Designing a nanobody against LigA

The site on LigA from Nocardioidaceae poses a mixed chemical problem: acidic side chains and exposed loop backbone lie beside tryptophans and aliphatic residues. A binder has to cover nonpolar surface while compensating any polar groups it takes out of water.

The target sequence, which may be one domain of the protein, was: MALAVGCPRCATPVASIGAGGTRSCPEHGVVTPLWHTDVASYEDLVQVLSLAGDVPTYVPWPIESGWSIADLAVVGDEGKGAATLVTVTGVTPDDGQVEMTVVTEEAGVGLGARCARTEGPDPGIDACTGPPTTRVRVGGQLVPLWPITQWTNGAEEWERSVMVGEAAGRWLWLVFRPATAMLTLQDGWHLRQVGDLGVQMVELPFGGPGGSWSNSP

The starting nanobody was: EVQLVESGGGVVQPGRSLRLSCAASGFTFSSYHMHWVRQAPGKGLEWIGNIYKYGYTYYNPSLKSLVTISRDDSTNTLYLQMNSLRAEDTAIYYCARTTGIFIRPFENFDSWGKGTLVTVSS

Co-folded model of the target and the binder:
Amino acid sequence: MALAVGCPRCATPVASIGAGGTRSCPEHGVVTPLWHTDVASYEDLVQVLSLAGDVPTYVPWPIESGWSIADLAVVGDEGKGAATLVTVTGVTPDDGQVEMTVVTEEAGVGLGARCARTEGPDPGIDACTGPPTTRVRVGGQLVPLWPITQWTNGAEEWERSVMVGEAAGRWLWLVFRPATAMLTLQDGWHLRQVGDLGVQMVELPFGGPGGSWSNSP
Amino acid sequence: EVQLVESGGGVVQPGRSLRLSCAASGFTFSSYHMHWVRQAPGKGLEWIGNIYKYGYTYYNPSLKSLVTISRDDSTNTLYLQMNSLRAEDTAIYYCARTTGIFIRPFENFDSWGKGTLVTVSS
Repeated sequence: MALAVGCPRCATPVASIGAGGTRSCPEHGVVTPLWHTDVASYEDLVQVLSLAGDVPTYVPWPIESGWSIADLAVVGDEGKGAATLVTVTGVTPDDGQVEMTVVTEEAGVGLGARCARTEGPDPGIDACTGPPTTRVRVGGQLVPLWPITQWTNGAEEWERSVMVGEAAGRWLWLVFRPATAMLTLQDGWHLRQVGDLGVQMVELPFGGPGGSWSNSP
Repeated sequence: EVQLVESGGGVVQPGRSLRLSCAASGFTFSSYHMHWVRQAPGKGLEWIGNIYKYGYTYYNPSLKSLVTISRDDSTNTLYLQMNSLRAEDTAIYYCARTTGIFIRPFENFDSWGKGTLVTVSS
């Protein structure tokens, strides 16, 4: 199976330039390439983990009954990862199809802002100031999160909820669609690195619609 | 020992350009985010901009059209290019490093250079 290569910041195809395998986006110049699943699978997850290097691949834990991993991506080149993305999806009585996308990324990559439909590649210089709105447990640490309320177009306030913080020196983005999807997670949920799941990794559910962030106008 | 040494300062005429350098030693330069900060006589510190370890930059909006920050990880050197200099650009210019991803003025910068003086004078 093969991951599709692209630009982490947009849907425009990348080109190879020069002898070294450098990838270039017409809109964003030289980029570290994005590798994106067609249909998320366990085999794709293994490849994402391999390409991610030291960048963790987070999944919400526990995954609620009826939810599944719908999308996977990694930004990286030759074992030097820069970002990972996981989307989980489910169906609720009140909202229908819902999703949560978790991105962890180095500064400047821009995958999180793309998913959130915010100005990028990083949160603004005034982001993440003042008291955090909430916290999420990431491994053994409690990570503060702040909302992002600036949108690149006239997107409605309830279309999505975006939280951002810092975990292990990288941006951590949580993008919920619709905005109320955050409310469907049970108390005590947290983020786990997929690489730390051991035998539980083979029990991860895959399915559902993915890729909504990659085709966004 | 961590060291940051700025150079390239001096007296320059208004309207001219100037490039400052910051030589880094004693640490893995490519693992750190770098910042430029200046302090005009009798004034507080003013953040100029940063460059993240992967090369993306942010600038103080009031200076954005006048400055460019770059880095060369092969020579452990940070640069500040300043154009169209004015008398109000007279200041001591400092470089600083951090591992923190937040752009929070000054309190998370863990090492600073001693500065280089730029005087813009006709």

All structures and binding effects described here came from computational prediction, not laboratory measurement. Numbering runs sequentially along each chain and follows no antibody scheme.

Trial 1 changed Y to R at position 52 in the binder's CDR2 and I to R at position 101 in CDR3. Compared with the starting design, it was predicted to lose affinity. Binder Y52 had rested against target A107, and binder I101 against target A107, E166, R170 and W171. The variant could not be placed reliably. Two new charges may have suited these partly nonpolar surroundings poorly.

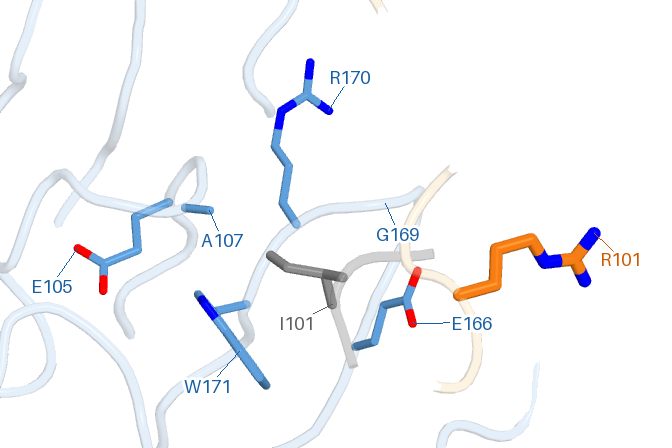
I to R at position 101, overlaid on the earlier pose, with the old side chain gray, the new one orange, and target residues including E166, R170 and W171 blue. Throughout, dashed lines are the polar contacts of just the one model drawn; the discussion ignores those that don't recur across predictions.

Trial 2 combined Y to N at position 58 with I to N at position 101, and predicted engagement weakened. Binder Y58, in CDR2, had lain against target D122 and hydrogen bonded to both its side chain and backbone. No dependable pose emerged. Asparagine lacks tyrosine's reach and isoleucine's hydrophobicity, so either substitution could have been responsible.

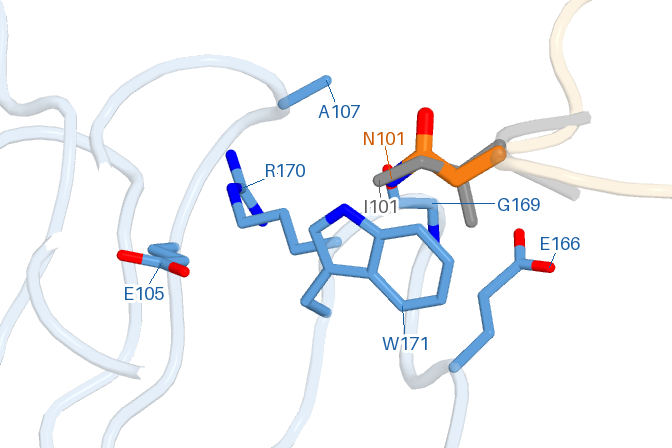
I to N at position 101, overlaid on the earlier pose near target A107, E166 and W171.

Trial 3 changed Y to E at position 58 alone. Computationally, it bound less well than the starting design. Its pose was uncertain, but replacing a hydrogen bond donor with a carboxylate beside target D122 plausibly introduced repulsion.

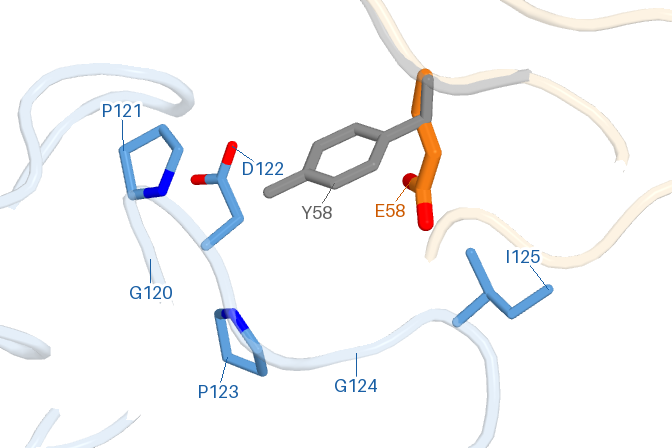
Y to E at position 58, overlaid on the earlier pose near target D122 and I125.

Trial 4, Y to K at position 52, probably gave a worse binder, according to the prediction. The lysine variant had no trustworthy placement. A flexible, charged chain may have been a poor replacement for a ring covering the methyl group of target A107.

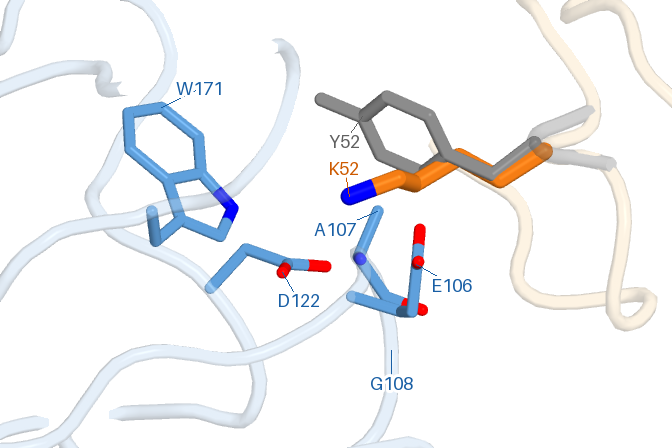
Y to K at position 52, overlaid on the earlier pose near target E106, A107 and G108.

Trial 5 changed G to A at position 100 in CDR3 and showed a predicted gain in affinity over the starting design. Neither residue touched the target consistently, so contacts did not explain the gain. Alanine restricts the backbone and may have steadied the loop. This became the best design so far.

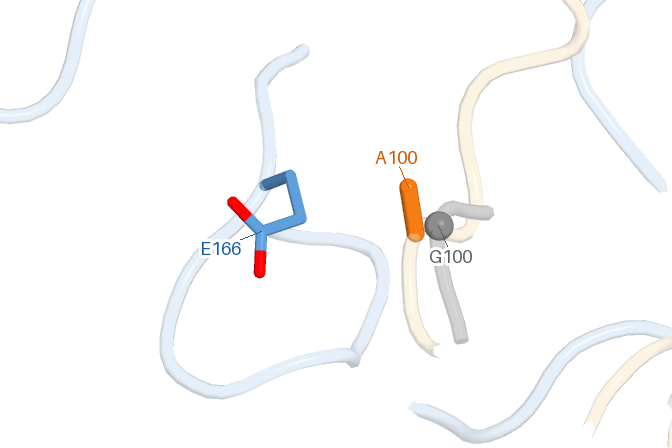
G to A at position 100, near target E166.

Trial 6 added Y to R at position 54 in CDR2, and predicted engagement strengthened. The tyrosine had contacted target K80 and E106, whereas arginine contacted only E106. A positive charge may have suited that acidic neighbor, although no salt bridge from the arginine was seen. The best design so far now carried A100 and R54.

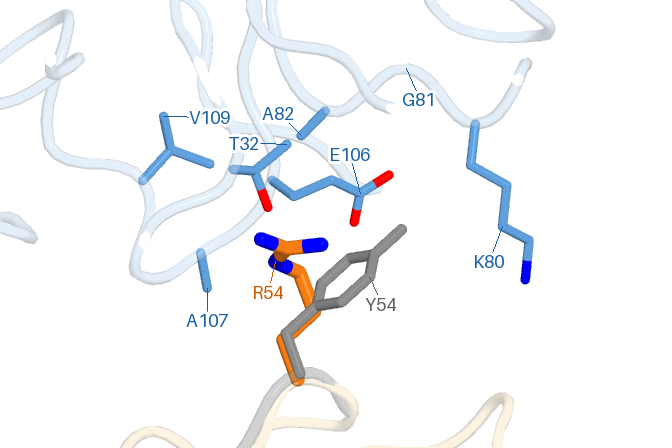
Y to R at position 54, near target T32, K80 and E106.

Trial 7 changed Y to N at position 52. Computationally, it bound much less well than the best design so far. No reliable pose remained to inspect. Like lysine and arginine, asparagine lacks the aromatic face that had covered target A107, suggesting that the ring mattered.

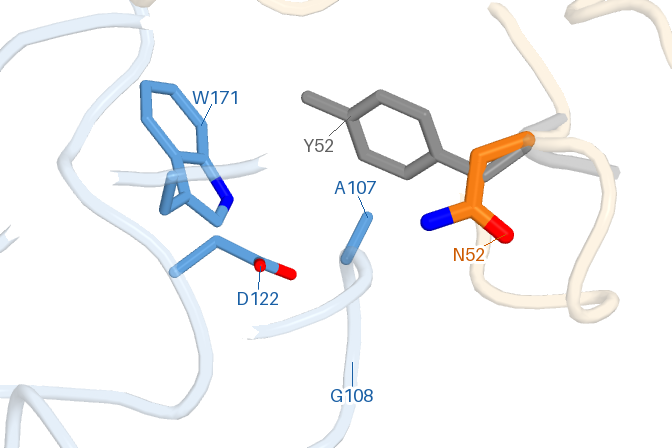
Y to N at position 52, overlaid on the earlier pose near target A107 and G108.

Trial 8, Y to W at position 58, was predicted to make a much worse binder. In the best design so far, the tyrosine hydrogen bonded to target D122 and lay against both it and target I125. The variant's placement was uncertain, but tryptophan is bulkier and has no hydroxyl, so aromatic character alone seemed insufficient.

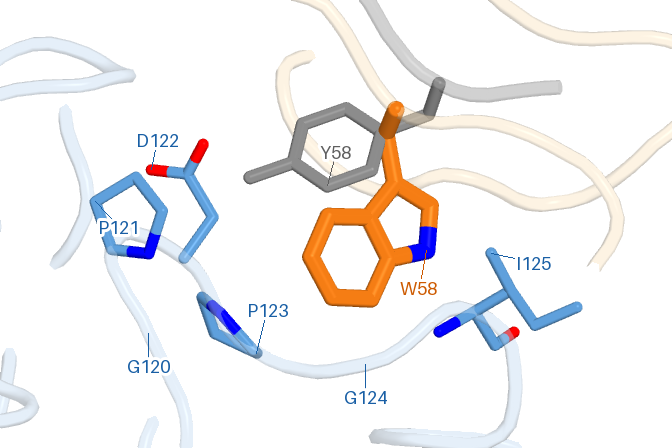
Y to W at position 58, near target P121, D122 and I125.

Trial 9 paired Y to H at position 58 with I to V at position 101, and predicted affinity fell below that of the best design so far. Histidine still bonded to the target D122 side chain but lost the backbone bond and the contact with target I125. Valine gave up target A107 and gained a hydrogen bond from its own backbone to target E166.

Elsewhere, binder R104 traded target C128 and W146 for a salt bridge with target D126, binder R54 bonded to target T32, and binder P61 met target I125. These new contacts apparently did not offset the losses, and neither substitution could be blamed alone.

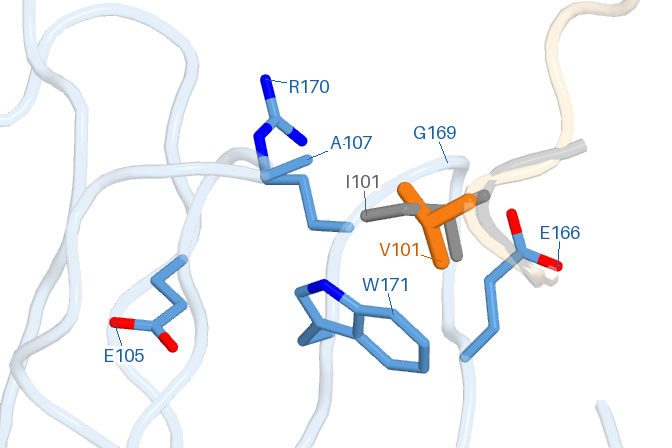
I to V at position 101, near target A107, E166, R170 and W171.

Trial 10 changed Y to G at position 56 in CDR2, and modelled engagement faded. The tyrosine had covered target G108 and hydrogen bonded to its backbone, while the replacement made no lasting contact. A target glycine leaves the main chain accessible, which probably suited a flat ring with a polar tip.

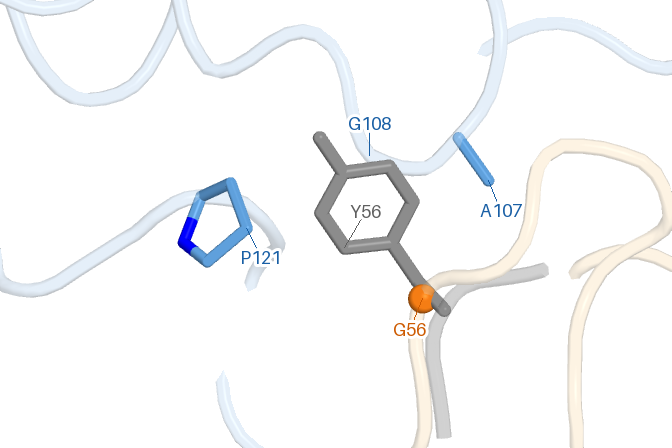
Y to G at position 56, near target A107, G108 and P121.

Trial 11 changed Y to I at position 58. In the calculation, it bound far less favorably than the best design so far. Isoleucine still touched target I125 but lost every interaction with target D122, suggesting that nonpolar contact could not replace the tyrosine's hydrogen bonds.

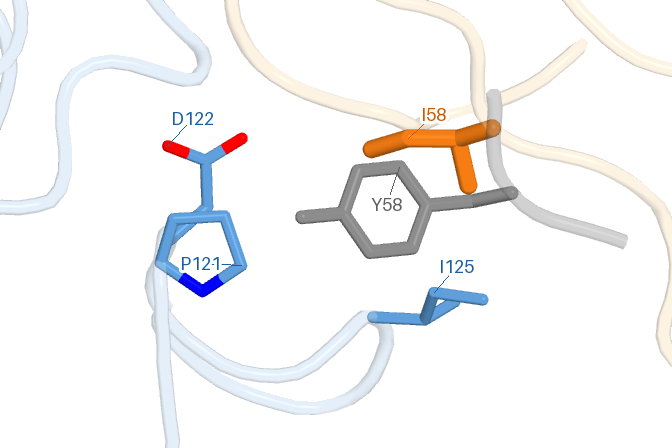
Y to I at position 58, near target P121, D122 and I125.

Trial 12 combined Y to H at position 58 with F to N at position 102 in CDR3, giving a much worse predicted binder. Histidine again kept only part of tyrosine's hold on target D122. Binder F102 had nestled among target C128, W146, G165, E166 and W171, and asparagine replaced that packing with hydrogen bonds to the C128 backbone and E166. Binder K53 also lost its salt bridge with target E106, and binder R104 shifted from target C128 and W146 to T129. Removing a ring from a tryptophan-lined pocket was plausibly costly, though it was not tested alone.

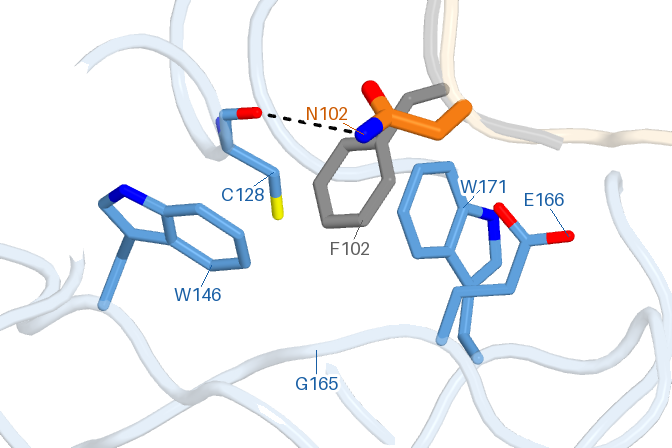
F to N at position 102, among target C128, W146, E166 and W171.

Trial 13 changed T to G at position 99 in CDR3 and showed a large predicted loss of affinity against the best design so far. Threonine had only grazed target E166, and the variant had no dependable pose, so contacts explained little. Glycine may have loosened the loop.

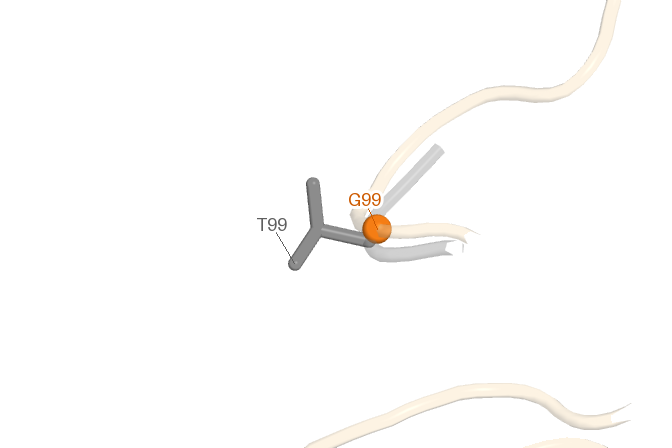
T to G at position 99, overlaid on the earlier pose, with no target residue close enough to draw.

Trial 14 changed I to F at position 103 in CDR3, and predicted engagement declined. Both side chains lay against target I125. Binder P61 gained contact with that same residue, while binder K53 lost its salt bridge to target E106. The larger ring may have nudged the interface out of register.

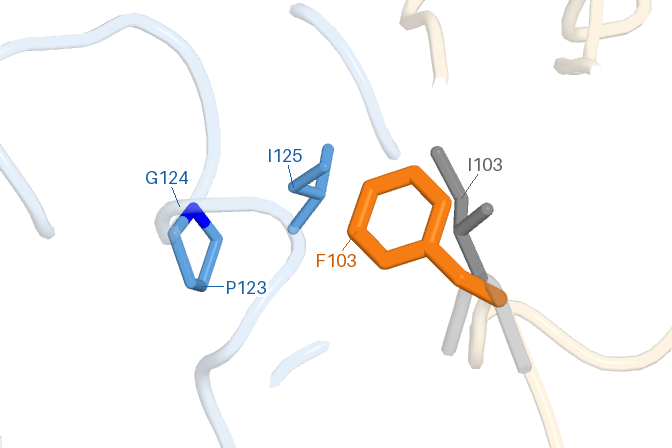
I to F at position 103, near target P123, G124 and I125.

Trial 15 combined I to R at position 101 with F to M at position 102. Computationally, it bound far more weakly than the best design so far. Both original residues had pressed against target E166 and W171, and the variant could not be positioned with confidence. The added charge, the missing ring or both may have disrupted that patch.

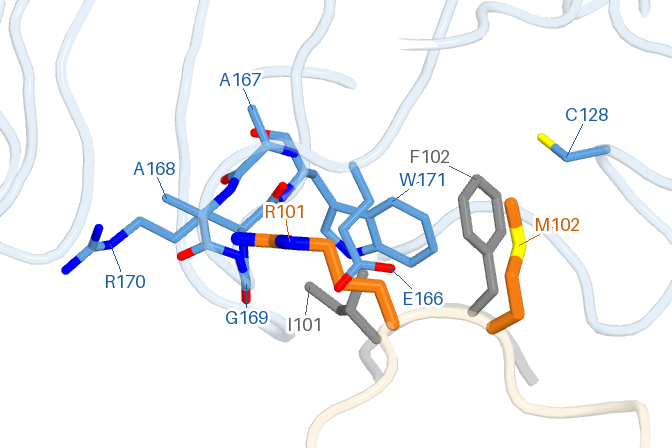
I to R at position 101 and F to M at position 102, overlaid on the earlier pose near target E166, R170 and W171.

Trial 16, P to Y at position 105 in CDR3, was predicted to give a worse binder. Proline had made no persistent target contact. Tyrosine bonded to the target C128 backbone, but binder R104 lost its own bond there and its contact with target W146, pairing with target D126 instead. Binder P61 also reached target I125. Losing proline's rigidity may have outweighed the new interactions.

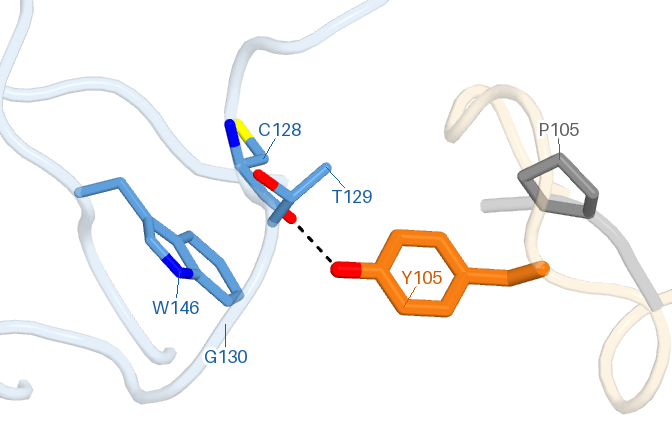
P to Y at position 105, with the old binder overlaid on the new pose near target C128, T129 and W146.

Trial 17 paired I to V at position 101 with R to Y at position 104, both in CDR3, and showed a predicted gain in affinity over the best design so far. Valine lost target A107, stayed against target E166, R170 and W171, and bonded to E166 through its own backbone. Tyrosine rested on target T129, replacing arginine's contacts with target C128 and W146, and binder P61 met target I125. The loop may have seated more comfortably, but neither substitution could take sole credit. Both were carried forward.

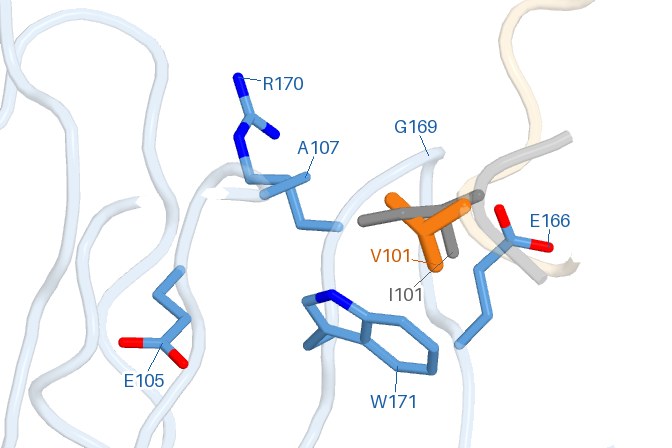
I to V at position 101, beside target E166, R170 and W171.

Trial 18 combined Y to F at position 58 with F to W at position 102, and predicted engagement dropped sharply. No reliable pose was found. Phenylalanine lacked a hydroxyl to offer target D122, while tryptophan may have crowded the pocket by target W146 and W171. Their effects could not be separated.

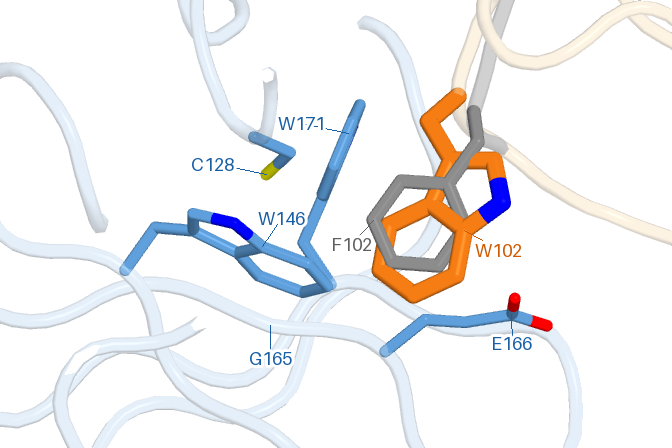
F to W at position 102, among target C128, W146, G165 and W171.

The best design overall came from trial 17, carrying Y to R at position 54, G to A at position 100, I to V at position 101 and R to Y at position 104. It was predicted to bind far better than the start, with moderate confidence in the modelled interface.

Its sequence was: EVQLVESGGGVVQPGRSLRLSCAASGFTFSSYHMHWVRQAPGKGLEWIGNIYKRGYTYYNPSLKSLVTISRDDSTNTLYLQMNSLRAEDTAIYYCARTTAVFIYPFENFDSWGKGTLVTVSS

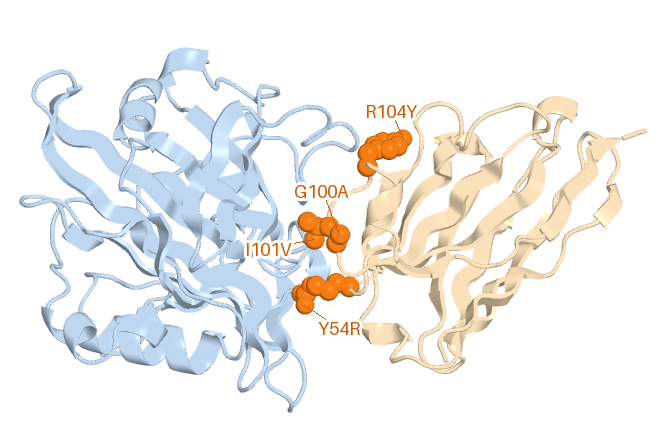
The whole final complex, with the target pale blue, the binder pale orange and the side chains that differ from the start as orange spheres.

In the binder's CDR2, the predictions favored tyrosines against the target's loops: binder Y52 over target A107, binder Y56 at target G108 and P121, and binder Y58 hydrogen bonding to target D122. Every variant that replaced Y58 fared worse, even with another aromatic residue. Positive side chains suited the neighboring positions, where the final model paired binder K53 with target E106 and bonded binder R54 to target T32.

In CDR3, the predictions favored a compact, branched hydrophobe at position 101 against target R170 and W171, and phenylalanine at 102 by target W146 and W171. Isoleucine at 103 joined the binder's framework residues W47 and P61 around target I125, and tyrosine at 104 was favored together with valine at 101. Binder T99, A100 and P105 were each preferred to the alternative tried despite little direct contact, perhaps because they shaped the loop. The predictions argued against removing the CDR2 rings at 52, 56 and 58, adding polarity or bulk at 101 through 103, and making CDR3 more flexible.